# Designing a nanobody against a DUF3601 domain-containing protein

The target is a DUF3601 domain-containing protein from Bacillota.

Target sequence: MTGPKKIGFWSDLKAENIGKQRGFLYNGHKYRVIKDFIDYDGTTHNKGEVWTFLAYSFNYYDNGLQWFITFDGDEEWSIPLFLDDMEQQDIDSHPEVYIEVYN

Starting nanobody, numbered sequentially along the chain: QVQLVESGGGLVQAGGSLRLSCAASGSDFPIKKMGWYRQAPGKQRELVAAIYKGGVIKYADSVKGRFTLSRDNAKNTVYLQMNSLKPEDTAVYYCNVVSGSSYWGQGTQVTVSS

Backbone model:
Amino acid sequence: MTGPKKIGFWSDLKAENIGKQRGFLYNGHKYRVIKDFIDYDGTTHNKGEVWTFLAYSFNYYDNGLQWFITFDGDEEWSIPLFLDDMEQQDIDSHPEVYIEVYN
Amino acid sequence: QVQLVESGGGLVQAGGSLRLSCAASGSDFPIKKMGWYRQAPGKQRELVAAIYKGGVIKYADSVKGRFTLSRDNAKNTVYLQMNSLKPEDTAVYYCNVVSGSSYWGQGTQVTVSS
């Protein structure tokens, strides 16, 4: 996990590889981790972790996926996922196993 | 271009031990993950154990307490110590290295007889 940065540092960039919605992840919605997972930087995201999804970036040349999130609305973090890694591909392909909508 | 050299597979009786080794060379990028997957006939390839950059290790539930993954950072080599082997551990074991791309070894057969 990379950061913190000022809110919008990645999520407000105007680039074709950045989107505001991926699967059931929507800009401004909150999510809770329900199964531990390890991101591409080696950070463990434990069950009970809560954040707001802001955006994602995807680079098809290296299969690099990043989720841009905020814990507090003031700072932005990147959760990197590498889709050539089987475990991290599973997180993107079946996100409902790892995270849920948090109300 | 990453090259992987795997060793250590074979035939062993149930309750026995094997040690797998995988050495990675030729990477132009930092190694982010090294580990072992296995595939039994008729089953999908599954994670056995992996070590991530920063030292976090993940094990499959079915091998916890029996298998130990270790890494020699100076040699870019991971070792899988497999103790208390069971017939259900029988599979082809594949080294996996993630470094700019995902690389796989040719696989080594592990056979555990009852």
């Amino acid at each position: 996990m990379t950061g913190p940065k000022k809110i919008g540092f990645w999520s407000d960039l105007k680039a074709e590889n950045i989107g505001k919605q991926r699967g059931f992840l929507y800009n401004g919605h909150k999510y809770r981790v329900i199964k531990d997972f390890i991101d591409y930087d080696g950070t463990t995201h434990n069950k009970g972790e809560v954040w707001t999804f802001l955006a994602y970036s995807f680079n098809y040349y290296d299969n690099g996926l990043q989720w841009f999130i905020t814990f507090d609305g003031d700072e932005e973090w990147s959760i990197p996922l590498f889709l050539d890694d089987m475990e991290q591909q599973d997180i993107d392909s079946h996100p409902e196993v790892y995270i849920e909508v948090y109300n | 271009q990453v090259q992987l050299v795997e060793s250590g597979g074979g035939l062993v009786q149930a309750g026995g031990s094997l040690r797998l080794s995988c050495a990675a060379s030729g990477s132009d990028f930092p190694i982010k993950k090294m580990g072992w997957y296995r595939q039994a006939p008729g089953k999908q390839r599954e994670l056995v154990a992996a070590i991530y950059k920063g030292g976090v290790i993940k094990y499959a539930d079915s091998v916890k307490g029996r298998f130990t993954l270790s890494r020699d950072n100076a040699k870019n080599t991971v070792y899988l110590q497999m103790n208390s082997l069971k017939p259900e551990d029988t599979a082809v074991y594949y080294c996996n290295v993630v470094s700019g791309s995902s690389y796989w070894g040719q696989g080594t057969q592990v056979t555990v007889s009852s």

All structures and outcomes here are computed predictions, not measurements.

## Round 1: K32Y/S102Y

Problem: Does K32Y/S102Y reduce predicted binding relative to the starting nanobody, the initial baseline?

Solution: Yes, it reduces it. Originally, K32 in CDR1 lies against target Y40 and forms a salt bridge with target D41, while S102 in CDR3 hydrogen-bonds to the backbone of target D84. The variant cannot be placed reliably, and either tyrosine could be responsible.

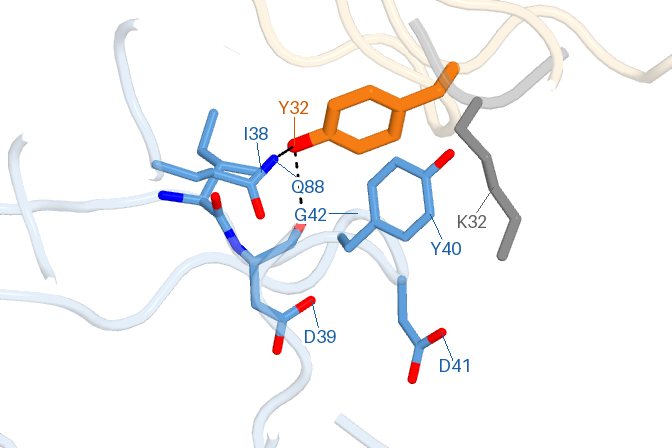
K32Y near target Y40 and D41, with the old side chain gray, the new one orange and target residues blue. These views use one predicted model apiece and draw its polar contacts as dashes; the text follows the consensus of the predictions, so the two can differ.

## Round 2: V98I

Problem: I'm worried V98I might wreck binding. Should I be?

Solution: No, it is predicted to enhance it. In CDR3, valine contacts target Y40 and F82, whereas isoleucine contacts target F82 and D85. The extra carbon may fill the space beside the phenylalanine ring better. V98I joins the baseline.

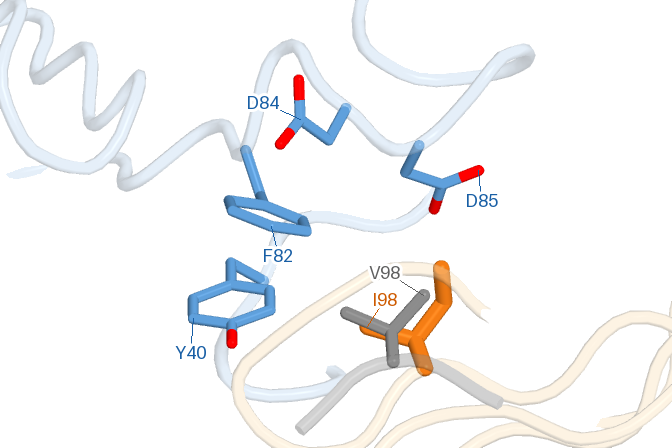
V98I with target Y40, F82, D84 and D85.

## Round 3: S101N

Problem: Is the S101N variant predicted to bind more tightly than the baseline?

Solution: No, predicted binding is essentially unchanged. Both serine and asparagine only graze target F82, so this CDR3 position probably contributes little. Serine stays.

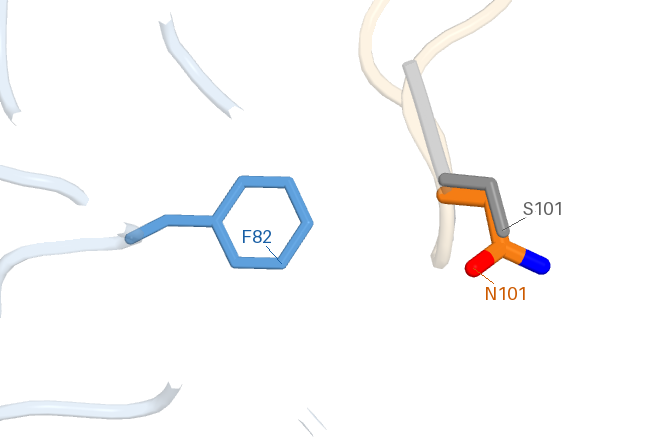
S101N beside target F82.

## Round 4: Y52W/V56F

Problem: What is the expected binding outcome of Y52W/V56F?

Solution: Probably diminished binding. Both CDR2 positions rest on target I38 before and after. The larger aromatics find no new partners and may crowd each other, though their effects cannot be separated. Neither is kept.

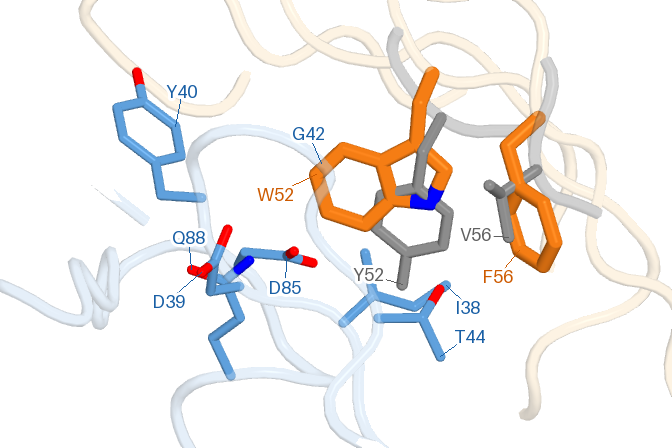
Y52W/V56F around target I38.

## Round 5: K32S/I98N

Problem: Evaluate the effect of K32S/I98N on predicted affinity.

Solution: There is no discernible effect. Serine retains the contact with target Y40, while asparagine stays against target F82 and hydrogen-bonds to target D85. Binder K53 also gains contacts with target Y40 and D41, including a salt bridge to the latter. These polar gains may offset lost hydrophobic packing. The baseline stands.

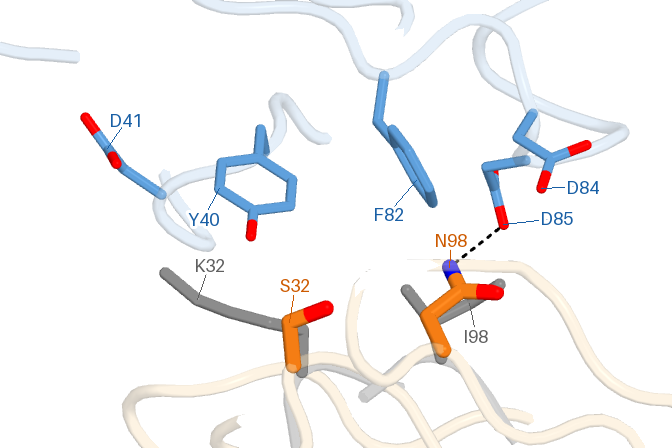
K32S/I98N with target Y40, D41, F82 and D85.

## Round 6: K32Y

Problem: Does K32Y alone compromise predicted binding relative to the baseline?

Solution: Yes, severely. The baseline lysine lies against target Y40, but tyrosine yields no dependable binding arrangement. Since the serine variant holds up, ring bulk is a likelier cause than lost charge. Lysine stays.

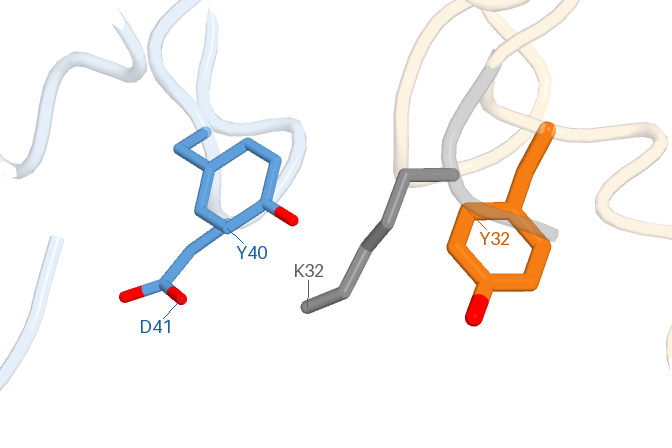
K32Y laid onto the earlier design's pose, near target Y40 and D41.

## Round 7: K33H

Problem: Does K33H reduce predicted binding to the target?

Solution: Yes, sharply. K33 in CDR1 forms a salt bridge with target D85, and with histidine the complex becomes uncertain. Shorter and mostly neutral, histidine probably cannot replace that ion pair. The mutation is dropped.

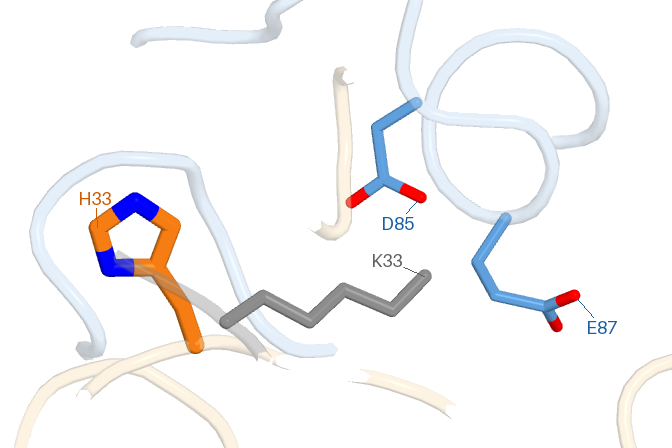
K33H laid onto the earlier design's pose, near target D85 and E87.

## Round 8: G100R

Problem: Should I worry that G100R might wreck binding?

Solution: Yes, binding is predicted to worsen. This CDR3 glycine only brushes target F82. Arginine brushes target Y40 as well, and the backbone of binder S99 gains a hydrogen bond to that tyrosine. These contacts don't explain the decline, although the loop may need glycine's flexibility. Glycine stays.

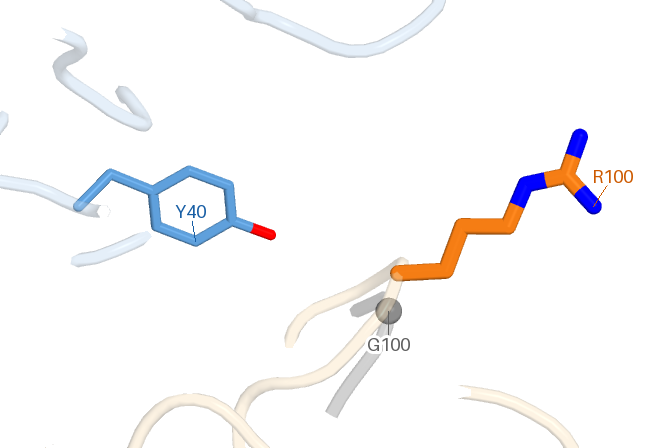
G100R beside target Y40.

## Round 9: K32F/I98L

Problem: Is the K32F/I98L variant predicted to bind more tightly than the baseline?

Solution: No, predicted binding is much weaker. Phenylalanine spreads from target Y40 onto D39 and D41, and leucine adds target Y40 to the existing F82 and D85 contacts. However, binder K33 loses its packing against target D85. The new shapes may disturb that lysine, but neither can be singled out. Both are dropped.

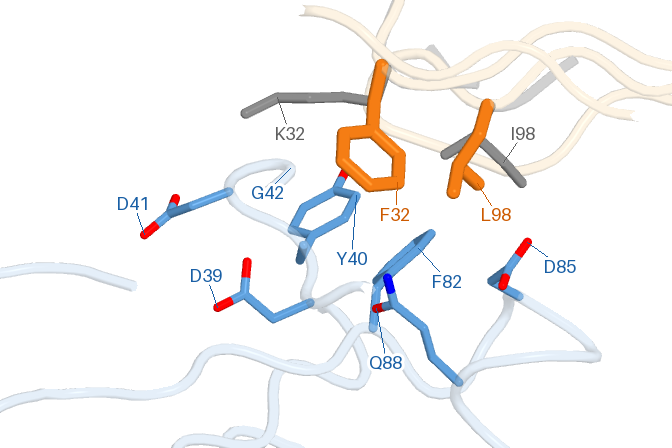
K32F/I98L with target D39, Y40, D41, F82 and D85.

## Round 10: Y52Q

Problem: What is the expected binding outcome of Y52Q?

Solution: Probably diminished binding. Glutamine still touches target I38 and adds a hydrogen bond to the backbone of target D39, but binder framework residue Y37 loses its hydrogen bond to target E87. The ring may help seat the wider interface. Tyrosine stays.

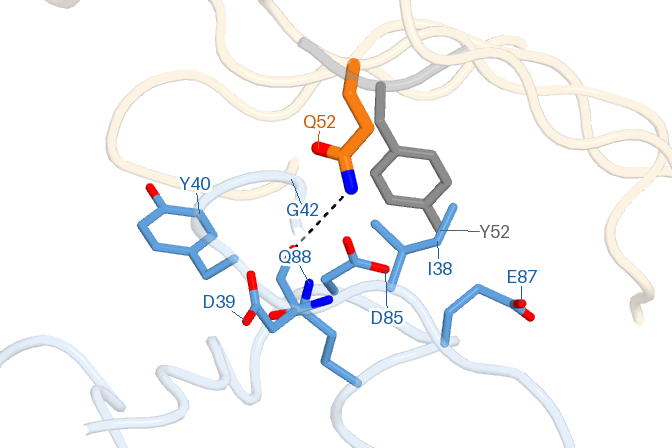
Y52Q with target I38, D39 and E87.

## Round 11: Y52I/S101R

Problem: Evaluate the effect of Y52I/S101R on predicted affinity.

Solution: Predicted affinity falls steeply. Isoleucine keeps the contact with target I38, arginine skims target D84 as well as F82, and binder S102 gains a backbone hydrogen bond with target D84. The contacts don't account for the drop; losing the ring is one possibility. Neither mutation is kept.

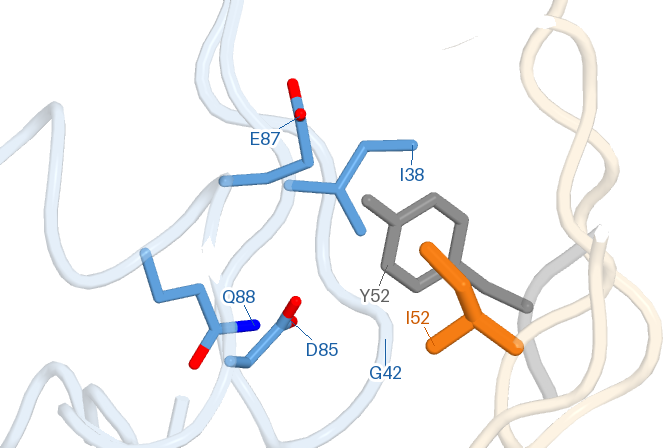
Y52I near target I38 and G42.

## Round 12: Y52D/S102N

Problem: Does Y52D/S102N compromise predicted binding relative to the baseline?

Solution: Yes, severely. In the baseline, Y52 meets target I38 and S102 meets target D84; the variant has no trustworthy placement. Aspartate plausibly suits neither the hydrophobic isoleucine nor the acidic surroundings, but asparagine's share is unknown. The pair is discarded.

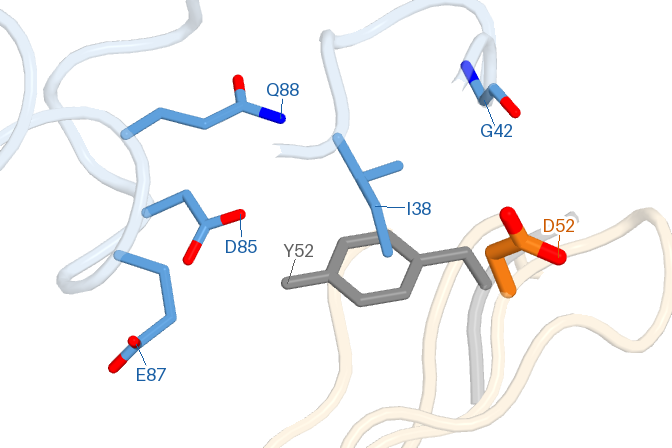
Y52D laid onto the earlier design's pose, near target I38, D85 and E87.

## Round 13: S102Y

Problem: Does S102Y alone reduce predicted binding?

Solution: Yes, greatly. Serine sits against target D84, and replacing it with tyrosine leaves the complex poorly defined. This spot may lack room for a ring. Serine stays.

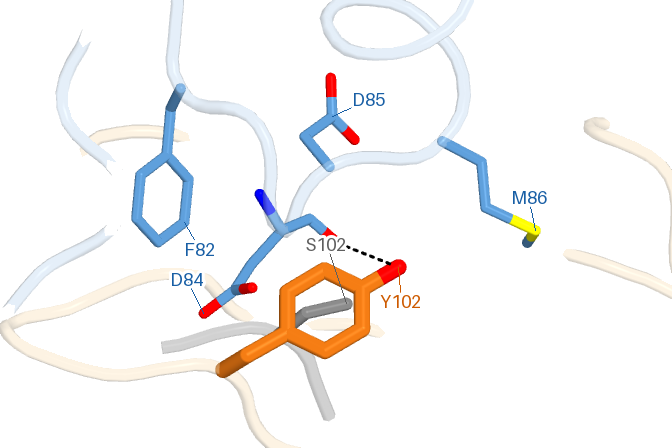
S102Y with target F82, D84, D85 and M86.

## Round 14: Y52V

Problem: I'm worried about what Y52V might do to binding. Should I be?

Solution: Yes, binding is predicted to worsen markedly. Tyrosine's contact with target I38 gives way to an uncertain arrangement. Valine is hydrophobic, but probably lacks the reach and flat face of tyrosine. The baseline stands.

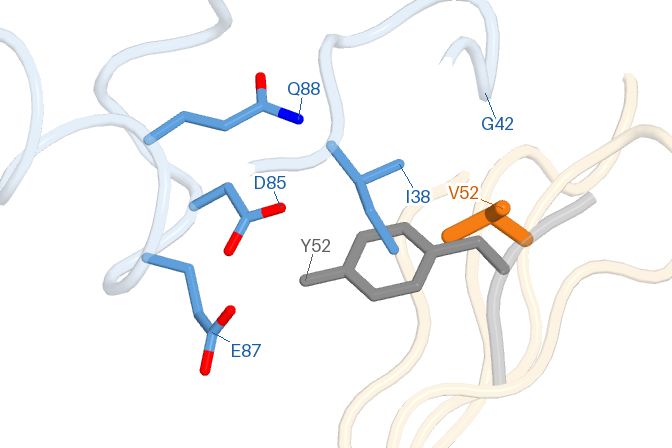
Y52V near target I38 and G42.

## Round 15: K33R/S102Q

Problem: Is the K33R/S102Q variant predicted to bind more tightly than the baseline?

Solution: No, predicted binding is far weaker. The baseline's salt bridge to target D85 and contact with target D84 cannot be assessed in the variant, whose placement is unreliable. Arginine preserves charge and glutamine preserves polarity, so the added size of either may matter. Both are dropped.

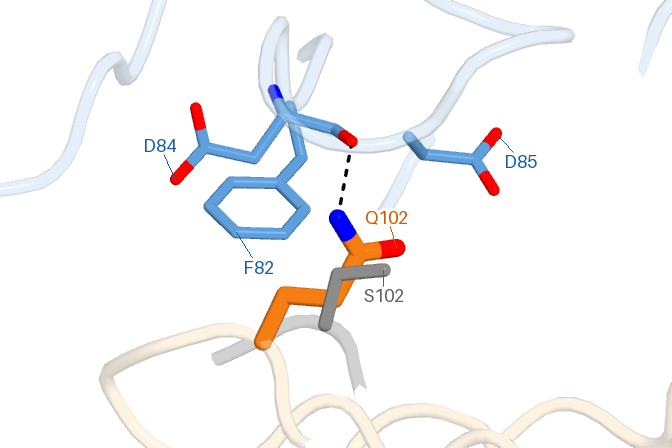
S102Q with target F82, D84 and D85.

## Round 16: K32W/K33R

Problem: What is the expected binding outcome of K32W/K33R?

Solution: Probably greatly diminished binding. The two lysines normally engage target Y40 and D85, and no credible complex emerges without them. The result fits an intolerance of rings at position 32, though arginine may contribute. Both lysines stay.

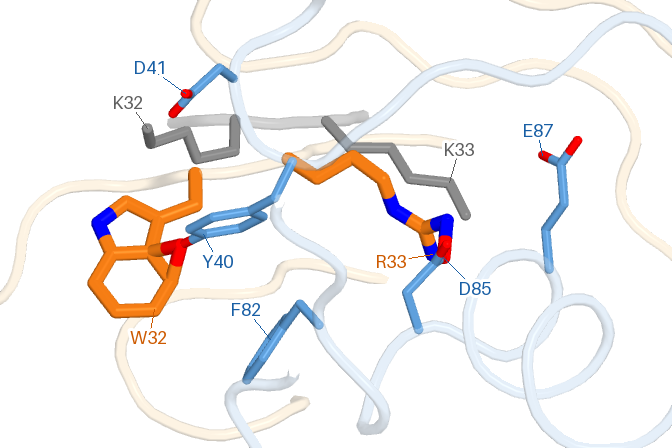
K32W/K33R with target Y40, D41 and D85.

## Round 17: I98F

Problem: Evaluate the effect of I98F on predicted affinity.

Solution: Predicted affinity drops sharply. Isoleucine nestles against target F82 and D85, whereas phenylalanine gives no reliable arrangement. The space probably cannot hold so large a side chain. Isoleucine stays.

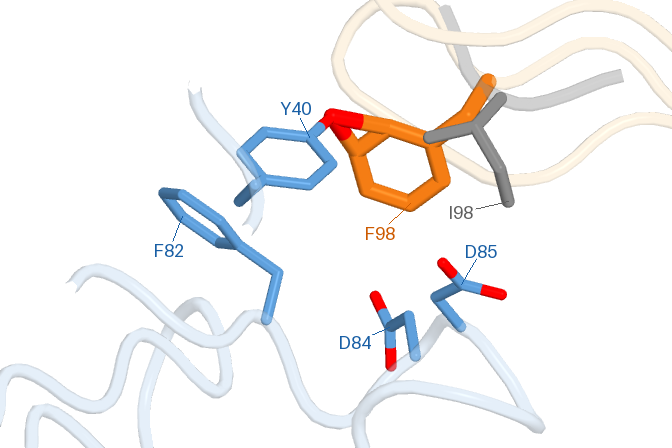
I98F with target Y40, F82 and D85.

## Round 18: I98P

Problem: Does I98P compromise predicted binding relative to the baseline?

Solution: Yes, badly. Proline still touches target F82 and D85, and binder Y52 gains contact with target G42, but the hydrogen bond from binder Y37 to target E87 disappears. Proline's constrained backbone may distort the base of CDR3. It is not kept.

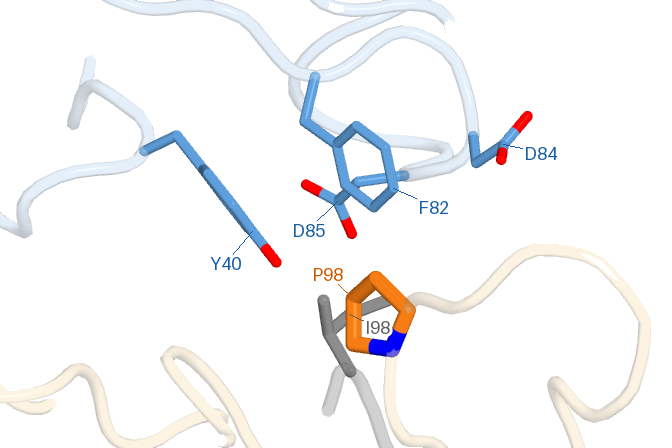
I98P with target Y40, F82 and D85.

## Round 19: K53I/S102N

Problem: Does K53I/S102N reduce predicted binding to the target?

Solution: No, it increases it. In CDR2, lysine only grazes target G42, while isoleucine rests against target D41. Asparagine keeps serine's contact with target D84 and adds a hydrogen bond to its backbone. Either change could supply the gain, and both join the baseline. This also points toward Y52D as the liability in round 12.

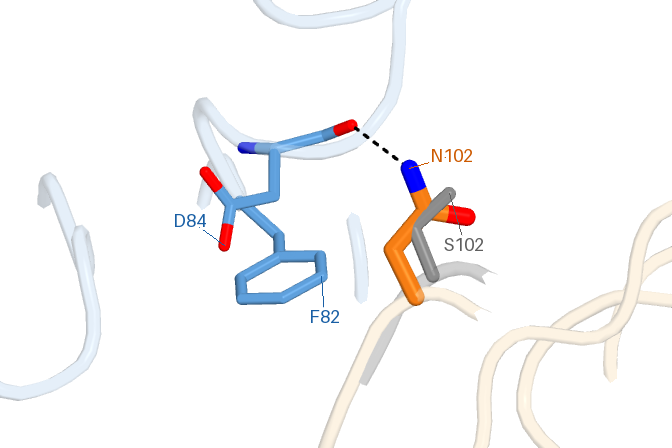
S102N with target F82 and D84.

## The best design

The best design carries K53I/V98I/S102N. It is predicted to bind far better than the starting nanobody, with moderate confidence in the modelled interface.

Final sequence: QVQLVESGGGLVQAGGSLRLSCAASGSDFPIKKMGWYRQAPGKQRELVAAIYIGGVIKYADSVKGRFTLSRDNAKNTVYLQMNSLKPEDTAVYYCNVISGSNYWGQGTQVTVSS

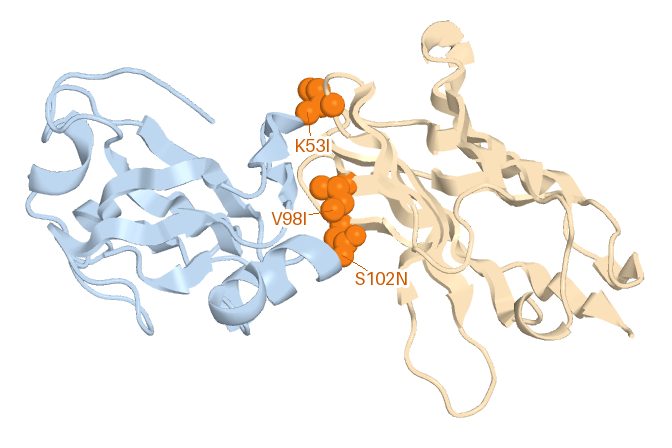
The final complex, with the target pale blue, the binder pale orange and the side chains that differ from the start as orange spheres.

## What this target wants from a binder

The predictions favor lysines facing the target's acidic residues: binder K32, K33 and K58 pair with target D41, D85 and E87, respectively. K33 appears especially sensitive, while position 32 accepts serine alongside I98N.

They also favor closely fitted hydrophobic contacts: binder Y52 and V56 on target I38, and binder I98 on target F82. Binder I53 against target D41 and N102 bonded to the backbone of target D84 are favored as a pair. Binder framework residues Y37, R45, L47 and W104 cover the helical target residues M86 and E87. These are never mutated, but both variants that lose the Y37 hydrogen bond fare worse.

The predictions argue against aromatics at binder positions 32, 98 and 102, proline at 98, arginine at 100, and replacing K33 or Y52. Added bulk or extra contacts alone do not bring better predicted binding.